# Fitting a nanobody to a metallo-hydrolase

The starting design is a 117-residue nanobody modelled against a loop-rich surface of an MBL fold metallo-hydrolase from Bacillaceae. Nobody has measured binding here: every structure and outcome is a computed prediction.

Target sequence: MKVKTYKDIEMINIAVHPIFQFMFVNLFYVDGLLIDSGPRLQKHKLSPIFRKWDIEQVAVTHHHSDHIGLAPWLMKHKNVQMYSSYPTQSEDKVFGAKSGWTTKANPFPNVIKTPKYRFHPISTPGHTPDHVSILEPNKGWLFSGDLYVTPYPKVFLKEESVSAYIESLKKIKTLDFDTLFCGHGGVIQNGKEMIGRKLNYLEKVRIEVLRLHELGYSDRAIVKKLFPKKARIEVWTFGSFSRLHLVRSCYQ

Starting nanobody: QVQLQESGGGLVQAGGSLRLSCAASGSSRIFPIMGWYRQAPGKQRELVAVIIPIGPMYADSVKGRFTISRDNAKNTVYLQMDSLRPEDTAVYYCNAVLFKGGLTDYWGQGTQVTVSS

Folding the sequences together gives this model.
Amino acid sequence: MKVKTYKDIEMINIAVHPIFQFMFVNLFYVDGLLIDSGPRLQKHKLSPIFRKWDIEQVAVTHHHSDHIGLAPWLMKHKNVQMYSSYPTQSEDKVFGAKSGWTTKANPFPNVIKTPKYRFHPISTPGHTPDHVSILEPNKGWLFSGDLYVTPYPKVFLKEESVSAYIESLKKIKTLDFDTLFCGHGGVIQNGKEMIGRKLNYLEKVRIEVLRLHELGYSDRAIVKKLFPKKARIEVWTFGSFSRLHLVRSCYQ
Amino acid sequence: QVQLQESGGGLVQAGGSLRLSCAASGSSRIFPIMGWYRQAPGKQRELVAVIIPIGPMYADSVKGRFTISRDNAKNTVYLQMDSLRPEDTAVYYCNAVLFKGGLTDYWGQGTQVTVSS
Repeated sequence: MKVKTYKDIEMINIAVHPIFQFMFVNLFYVDGLLIDSGPRLQKHKLSPIFRKWDIEQVAVTHHHSDHIGLAPWLMKHKNVQMYSSYPTQSEDKVFGAKSGWTTKANPFPNVIKTPKYRFHPISTPGHTPDHVSILEPNKGWLFSGDLYVTPYPKVFLKEESVSAYIESLKKIKTLDFDTLFCGHGGVIQNGKEMIGRKLNYLEKVRIEVLRLHELGYSDRAIVKKLFPKKARIEVWTFGSFSRLHLVRSCYQ
Repeated sequence: QVQLQESGGGLVQAGGSLRLSCAASGSSRIFPIMGWYRQAPGKQRELVAVIIPIGPMYADSVKGRFTISRDNAKNTVYLQMDSLRPEDTAVYYCNAVLFKGGLTDYWGQGTQVTVSS
């Protein structure tokens, strides 16, 4: 676990699993606002830090367990306002017991106000339907959750959507920011350029996938032609992240 | 719906053995990560053993005494606990991780293991 400071922003970088450290996630704390709550399998490492921080508000970018992991703990042990766009039903299976945090969380306000800053939640689906990015336009800060991650993704989860990503990236490119605070990529100071690279890449991939599809190539043949190397995460997740999901998302 | 059902807990004398089982239902996919955690009264939940794609991993306190294994056809994970000690007394929880709608983990209800001297 690493803790870093960028201006007023504290970042925690932590592995999503305590033993199998194939993926890391970032969460951010600034001026009483916590953005994402980390992986719940790392609760023992995160909860002492959250006890020390004067957390008044929590913004959840999306429902994946490496971002919502300590939301129930924060609701129980801290007096916080919690914001989420995740629907209020059926969360108990994620936590193994009914926590109720999504039924007690609020919709995002138009502006999240802190003493120093004004944060604007922006719907940015693509990674998940409930995905929200958090913009501070006066500082040029975009807390992008999993909107960005990498400019050249080779694999998708089944629920990820190329079309939704493209629409969200186009919207974000028009906004006043220069620095990304990415849920997996860390701090990216040329953020608007990198958003543009991801947008161009996804547009090109979609065009080429559709072209090959119209020529009669199967989904698997398109994968072999465009993405011949299998990523380690595809193997390690037994195909939950897959090149096939990326190709298939282009048809939708 | 994914559901995890633990079994095999109980009361055992120090030096004895137990075999825990955890059957997963509600998913046709093989879980990339399955494991066991435990929580003693007044303590935090701690990792005991986990199976990841490259093999089993163990907490130092149980190495050489406990063995984790799985049967992917049955979506079931096992914990063979040998040379049990009173310090192993806890509620044992099954955990499974699936990448469905992101990284999603599931927990069982827990099974009590009590080791008497």

Numbering runs sequentially along each chain, with no antibody scheme, and residues belong to the nanobody unless assigned to the target.

CDR1 leans on target T237 and F238. CDR2, with I33 and framework residue L47, covers target H17, I19 and F20. CDR3 sets F99 among target F22, T237, S240 and F241, hydrogen-bonds through its backbone to target H64 and S65, and pairs D105 with target R40. Each candidate is made from the best design so far, the incumbent, and compared with it.

## Across the three binding loops

F31 only grazes target F238. Is predicted binding gained or reduced with F31→P? Neither; it is about the same, and the starting design remains the incumbent. Proline finds no lasting contact and nearby packing reshuffles, which suggests that this side chain contributes little.

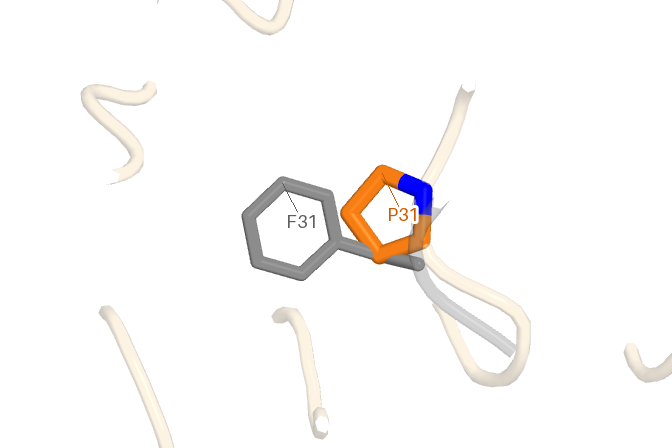
F31→P, with the old side chain gray and the new one orange; target residues, blue in close-ups, are too distant to appear here. These views use one predicted model apiece and draw its polar contacts as dashes; a bond that most other predictions lack is treated as absent in the text.

V50 rests against target H17 and I19, V97 skims target L41, and the backbone of G102 hydrogen-bonds to target H64. Is V50→R/V97→G/G102→D predicted to be the better binder? No, it is predicted to be far worse. The nanobody can no longer be placed reliably. A charge beside the greasy target I19 may be costly, but the three mutations cannot be separated.

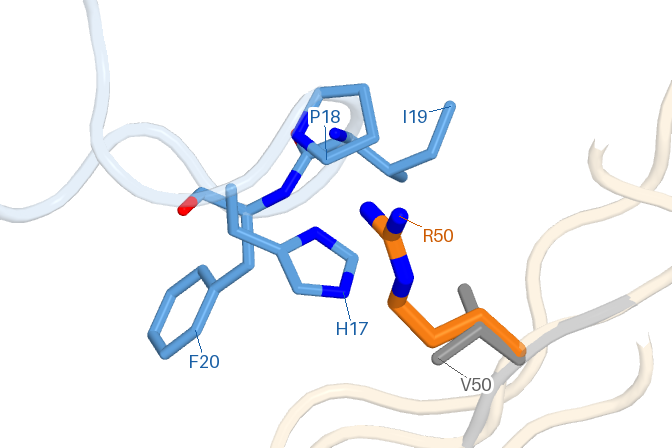
V50→R laid onto the earlier pose, with target H17, P18, I19 and F20.

G101 makes a backbone hydrogen bond to target H64, D105 forms a salt bridge with target R40, and Y106 brushes target V94. Does binding get worse or better with G101→R/D105→T/Y106→Q? Worse, the prediction says. The pose becomes uncertain. Threonine cannot supply the negative charge for the salt bridge, which is one possible cause among several.

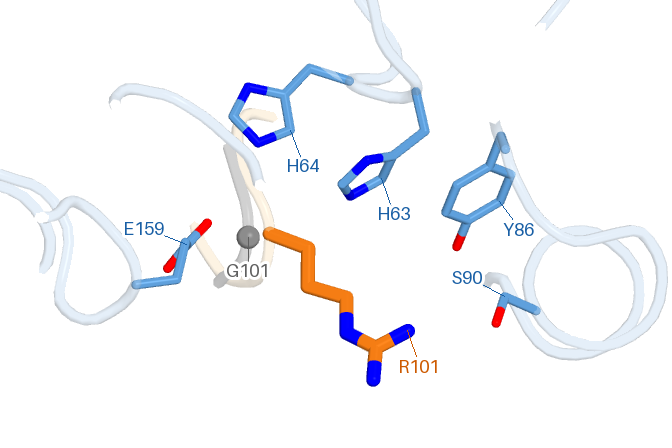
G101→R near target H63, H64 and E159.

## CDR3 and its surroundings

F99 nestles among target F22, T237, S240 and F241, with a backbone hydrogen bond to that serine. Is modelled binding gained or reduced with F99→L? Reduced. No dependable pose emerges. Leucine is still hydrophobic, so the size and flat face of the ring probably matter in this aromatic neighbourhood.

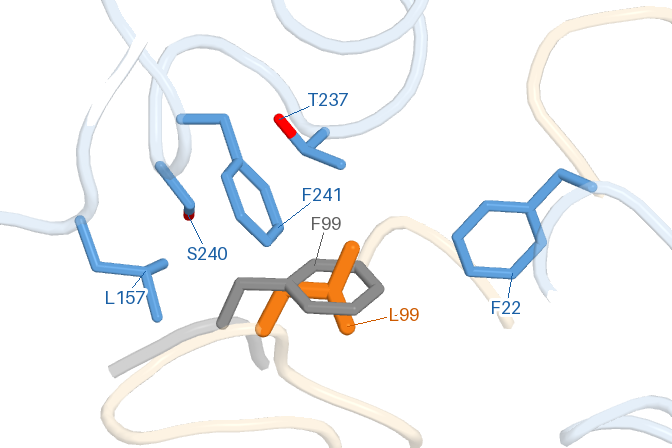
F99→L among target F22, L157, T237, S240 and F241.

L103 touches target V16 and hydrogen-bonds through its backbone to target S65. Is L103→F predicted to be the better binder? Yes, it is predicted better and becomes the incumbent. The ring reaches target F22 and M23, and a backbone bond to target S65 survives. This hydrophobic packing seems to outweigh the losses, which include the bond from G102 to target H64.

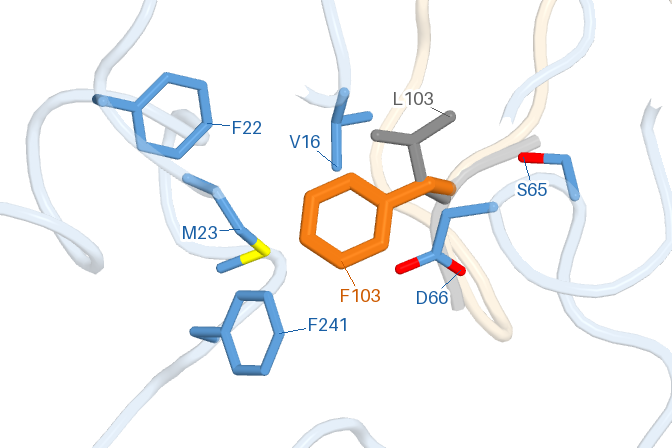
L103→F with target V16, F22, M23 and S65.

G102 now lies only lightly against target H64 and L157. Does binding get worse or better with G102→T? Much worse, by the computation. The candidate has no reliable placement. Threonine branches close to the backbone, so it may crowd this spot or prevent a bend that glycine allows.

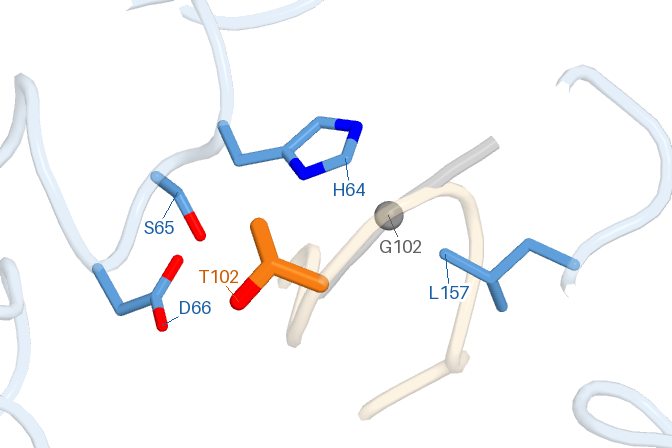
G102→T beside target H64, S65, D66 and L157.

F31 grazes target F238, I33 lies against target H17 and F20, and the backbone of G101 hydrogen-bonds to target H64 and E159. Is predicted binding gained or reduced with F31→L/I33→L/G101→E? Greatly reduced. The pose is left in doubt. Repulsion between the new glutamate and target E159 is plausible, though the CDR1 mutations could also contribute.

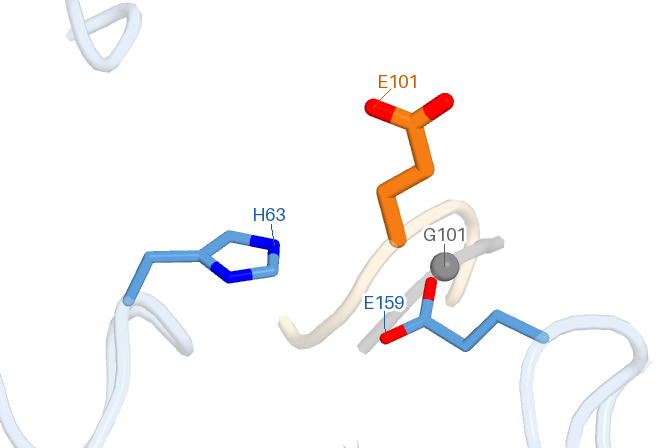
G101→E near target H63 and E159.

P32 sits on target T237 and F238, F99 contacts target F22, T237 and S240, and K100 has no steady partner. Is P32→S/F99→L/K100→H predicted to be the better binder? No, it is predicted far worse. No convincing arrangement appears. F99→L has already hurt alone, and a polar serine may give up further hydrophobic packing.

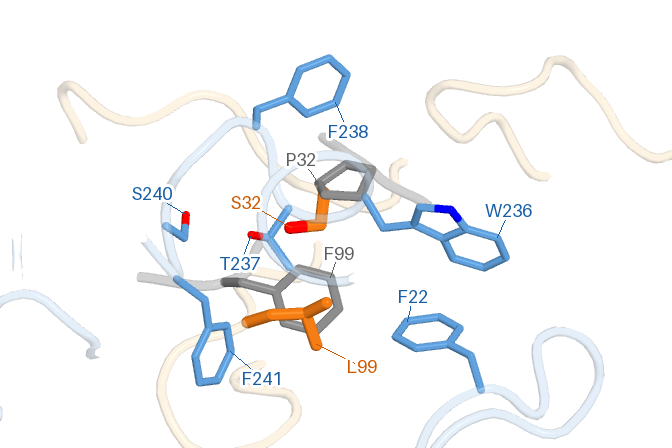
F99→L and P32→S with target F22, T237, F238, S240 and F241.

T104 makes only glancing contact with target S65 and V94. Does binding get worse or better with T104→P? It is expected to get worse. Proline settles against target V94 and F99 reaches target W236, but G101 loses its backbone bond to target H64. Proline's rigidity may distort the loop.

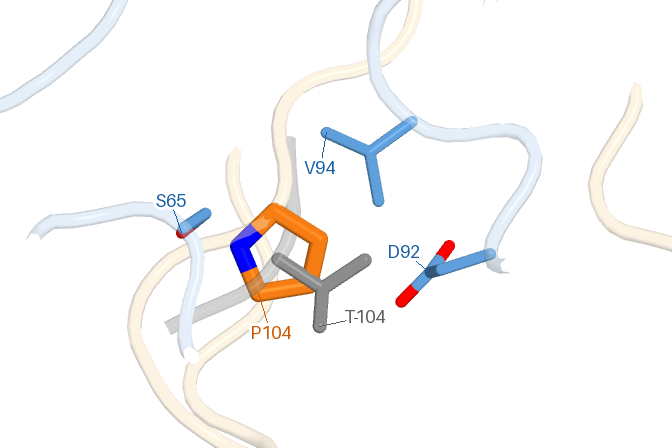
T104→P beside target S65, D92 and V94.

## CDR2 and the hydrophobic contacts

M57 leans on target I19. Is predicted binding gained or reduced with M57→W? Gained, by a wide margin, so the incumbent now carries W57 and F103. Tryptophan keeps the same partner, while V50 picks up target H17 and F103 picks up target L41. The broad, rigid ring may cover target I19 more fully and steady the interface, although the contacts alone hardly explain so large a gain.

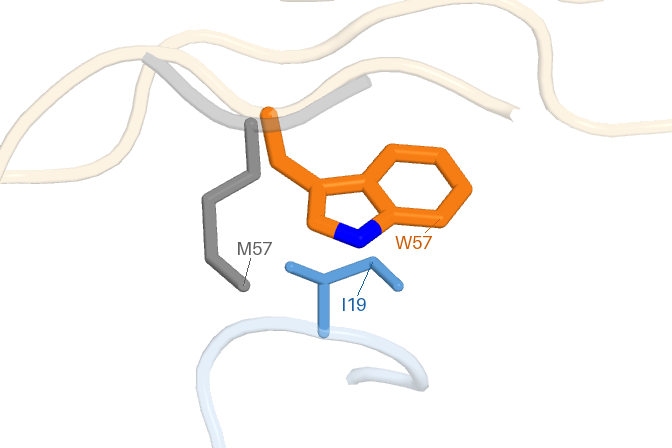
M57→W against target I19.

I30 touches target F238, P53 touches target F20, and F103 now lies against target V16 and L41 while bonding to target S65. Is I30→R/P53→R/F103→R predicted to be the better binder? No, the prediction is far worse. There is no trustworthy pose. Three hydrophobic contacts all receive long, charged side chains, which probably suit these oily surfaces poorly.

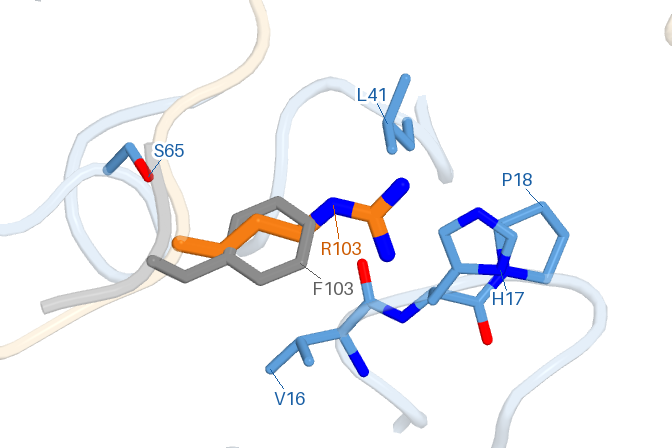
F103→R laid onto the earlier pose, with target V16, H17, P18, L41 and S65.

## The polar contacts of CDR3

G101 bonds through its backbone to target H64, G102 skims target H64, L157 and E159, and F103 contacts target V16, L41 and S65. Does binding get worse or better with G101→N/G102→S/F103→L? Better, in the prediction. The new incumbent keeps W57, adds N101 and S102, and returns to L103.

N101 fits against target H64 and E159. S102 touches target H64 and hydrogen-bonds to target S65, including its backbone. L103 meets target V16 and F22, and F99 spreads onto target M23, S240 and F241, though I30 leaves target F238 and V50 leaves target H17. Small polar side chains seem to suit this polar patch, but no single mutation can take the credit.

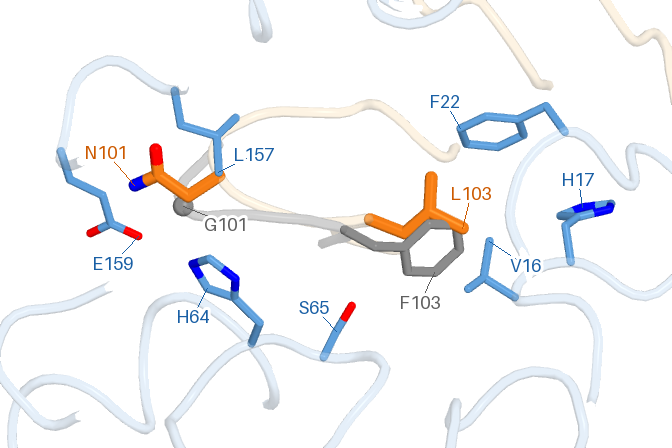
F103→L and G101→N with target V16, F22, H64, S65 and E159.

S102 is now tucked against target H64 and hydrogen-bonded to target S65. Is modelled binding gained or reduced with S102→R? Sharply reduced. Arginine still touches target H64, but the hydrogen bonds vanish and F99 loses target M23, S240 and F241. A side chain this long probably pushes the loop out of its seat.

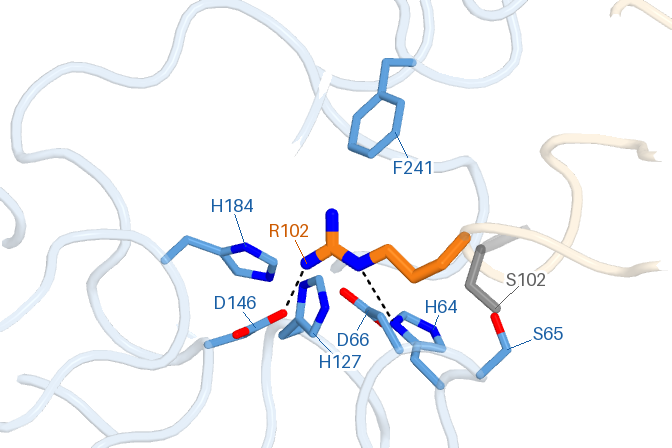
S102→R among target H64, S65, D66, H127, D146 and H184.

V50 touches target I19, N101 meets target H64 and E159, and D105 pairs with target R40 while resting on target L41. Is V50→F/N101→D/D105→P predicted to be the better binder? No, it is predicted much worse. F50 adds target H17 and F20, but the salt bridge is gone and D101 loses target E159, perhaps through repulsion. S102 trades its bond to the backbone of target S65 for one to target D66, and K100 loses a backbone bond to target S240. The extra packing apparently cannot repay the disturbed polar contacts.

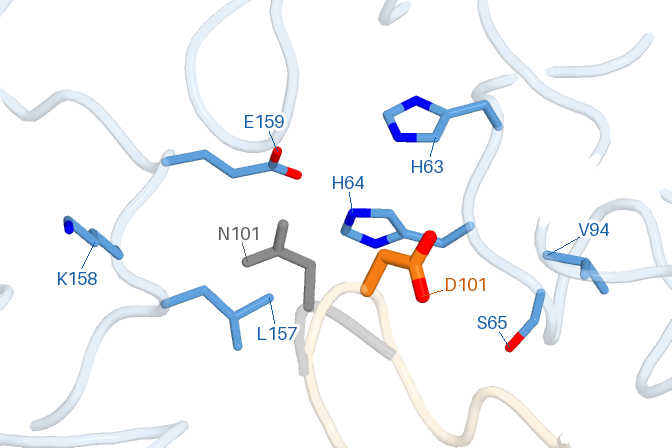
N101→D near target H63, H64, S65 and E159.

In the incumbent, D105 still holds target R40 and touches target L41. Does binding get worse or better with D105→R? Far worse, as computed. The nanobody finds no dependable position. Reversing the charge likely turns attraction to target R40 into repulsion, and the other candidates that remove this aspartate also fall behind.

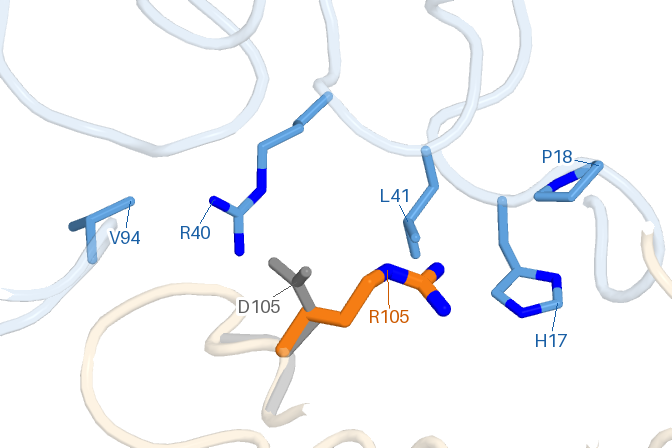
D105→R laid onto the earlier pose, with target R40, L41 and V94.

## Around target I19 and F20

I52 lies across target I19 and F20. Is predicted binding gained or reduced with I52→F? Heavily reduced. The ring keeps both partners and adds target H17, but V50 loses target I19 and P53 loses target F20. The added bulk seems to displace its neighbours, so one residue can touch more while the whole loop fits less well.

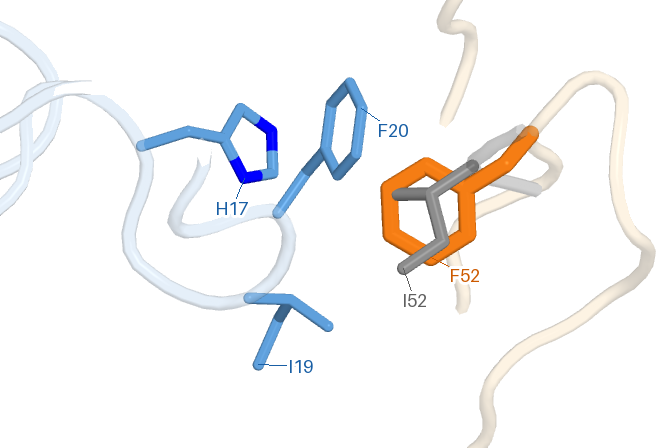
I52→F with target H17, I19 and F20.

W57 covers target I19, the backbone of K100 bonds to target S240, and S102 engages target H64 and S65. Is W57→F/K100→L/S102→Q predicted to be the better binder? No, it is predicted far worse. The nanobody shifts, leaving F57 on target T237 and F238, and L100 and Q102 without lasting partners. Glutamine may be too long for its site, though any of these mutations could drive the move.

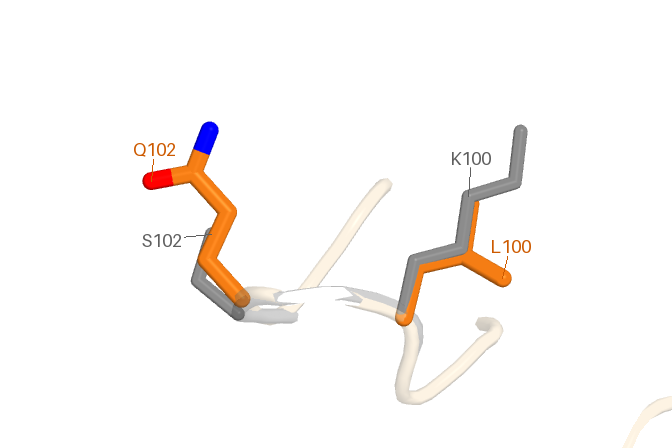
S102→Q and K100→L, with the old binder laid onto the new pose and no target residue near enough to draw.

## The whole interface

The best design overall is M57→W/G101→N/G102→S. It has a confidently modelled interface and is predicted to bind far better than the starting nanobody.

Its sequence: QVQLQESGGGLVQAGGSLRLSCAASGSSRIFPIMGWYRQAPGKQRELVAVIIPIGPWYADSVKGRFTISRDNAKNTVYLQMDSLRPEDTAVYYCNAVLFKNSLTDYWGQGTQVTVSS

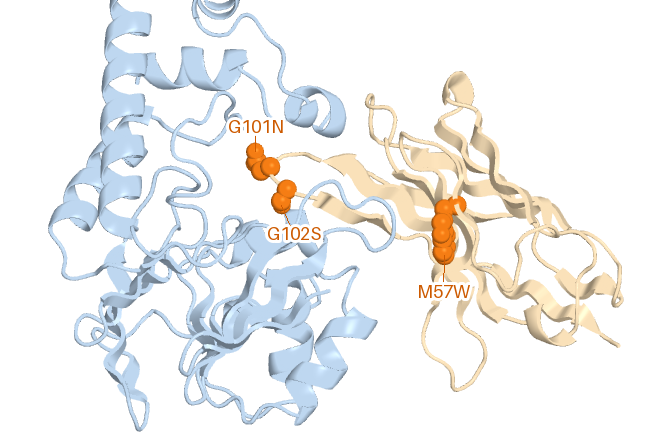
The final complex, with the target pale blue, the binder pale orange and the side chains that differ from the start as orange spheres.

The predictions favor hydrophobic cover over target I19 and F20, sized to each position: a broad tryptophan at 57, but isoleucine over phenylalanine at 52. They also favor phenylalanine at 99, among target F22 and F241, and a hydrophobic residue at 103. There, phenylalanine beats leucine next to the two original glycines, while leucine serves alongside N101 and S102.

On the polar side, they favor asparagine at 101 together with a small, hydrogen-bonding serine at 102 against target H64 and S65, and aspartate at 105 facing target R40. They disfavor branched or long side chains at 102, proline at 104 and a positive charge at 105. With less certainty, since these appear only in combination, they also argue against charged residues at 101 and arginines on the hydrophobic patches.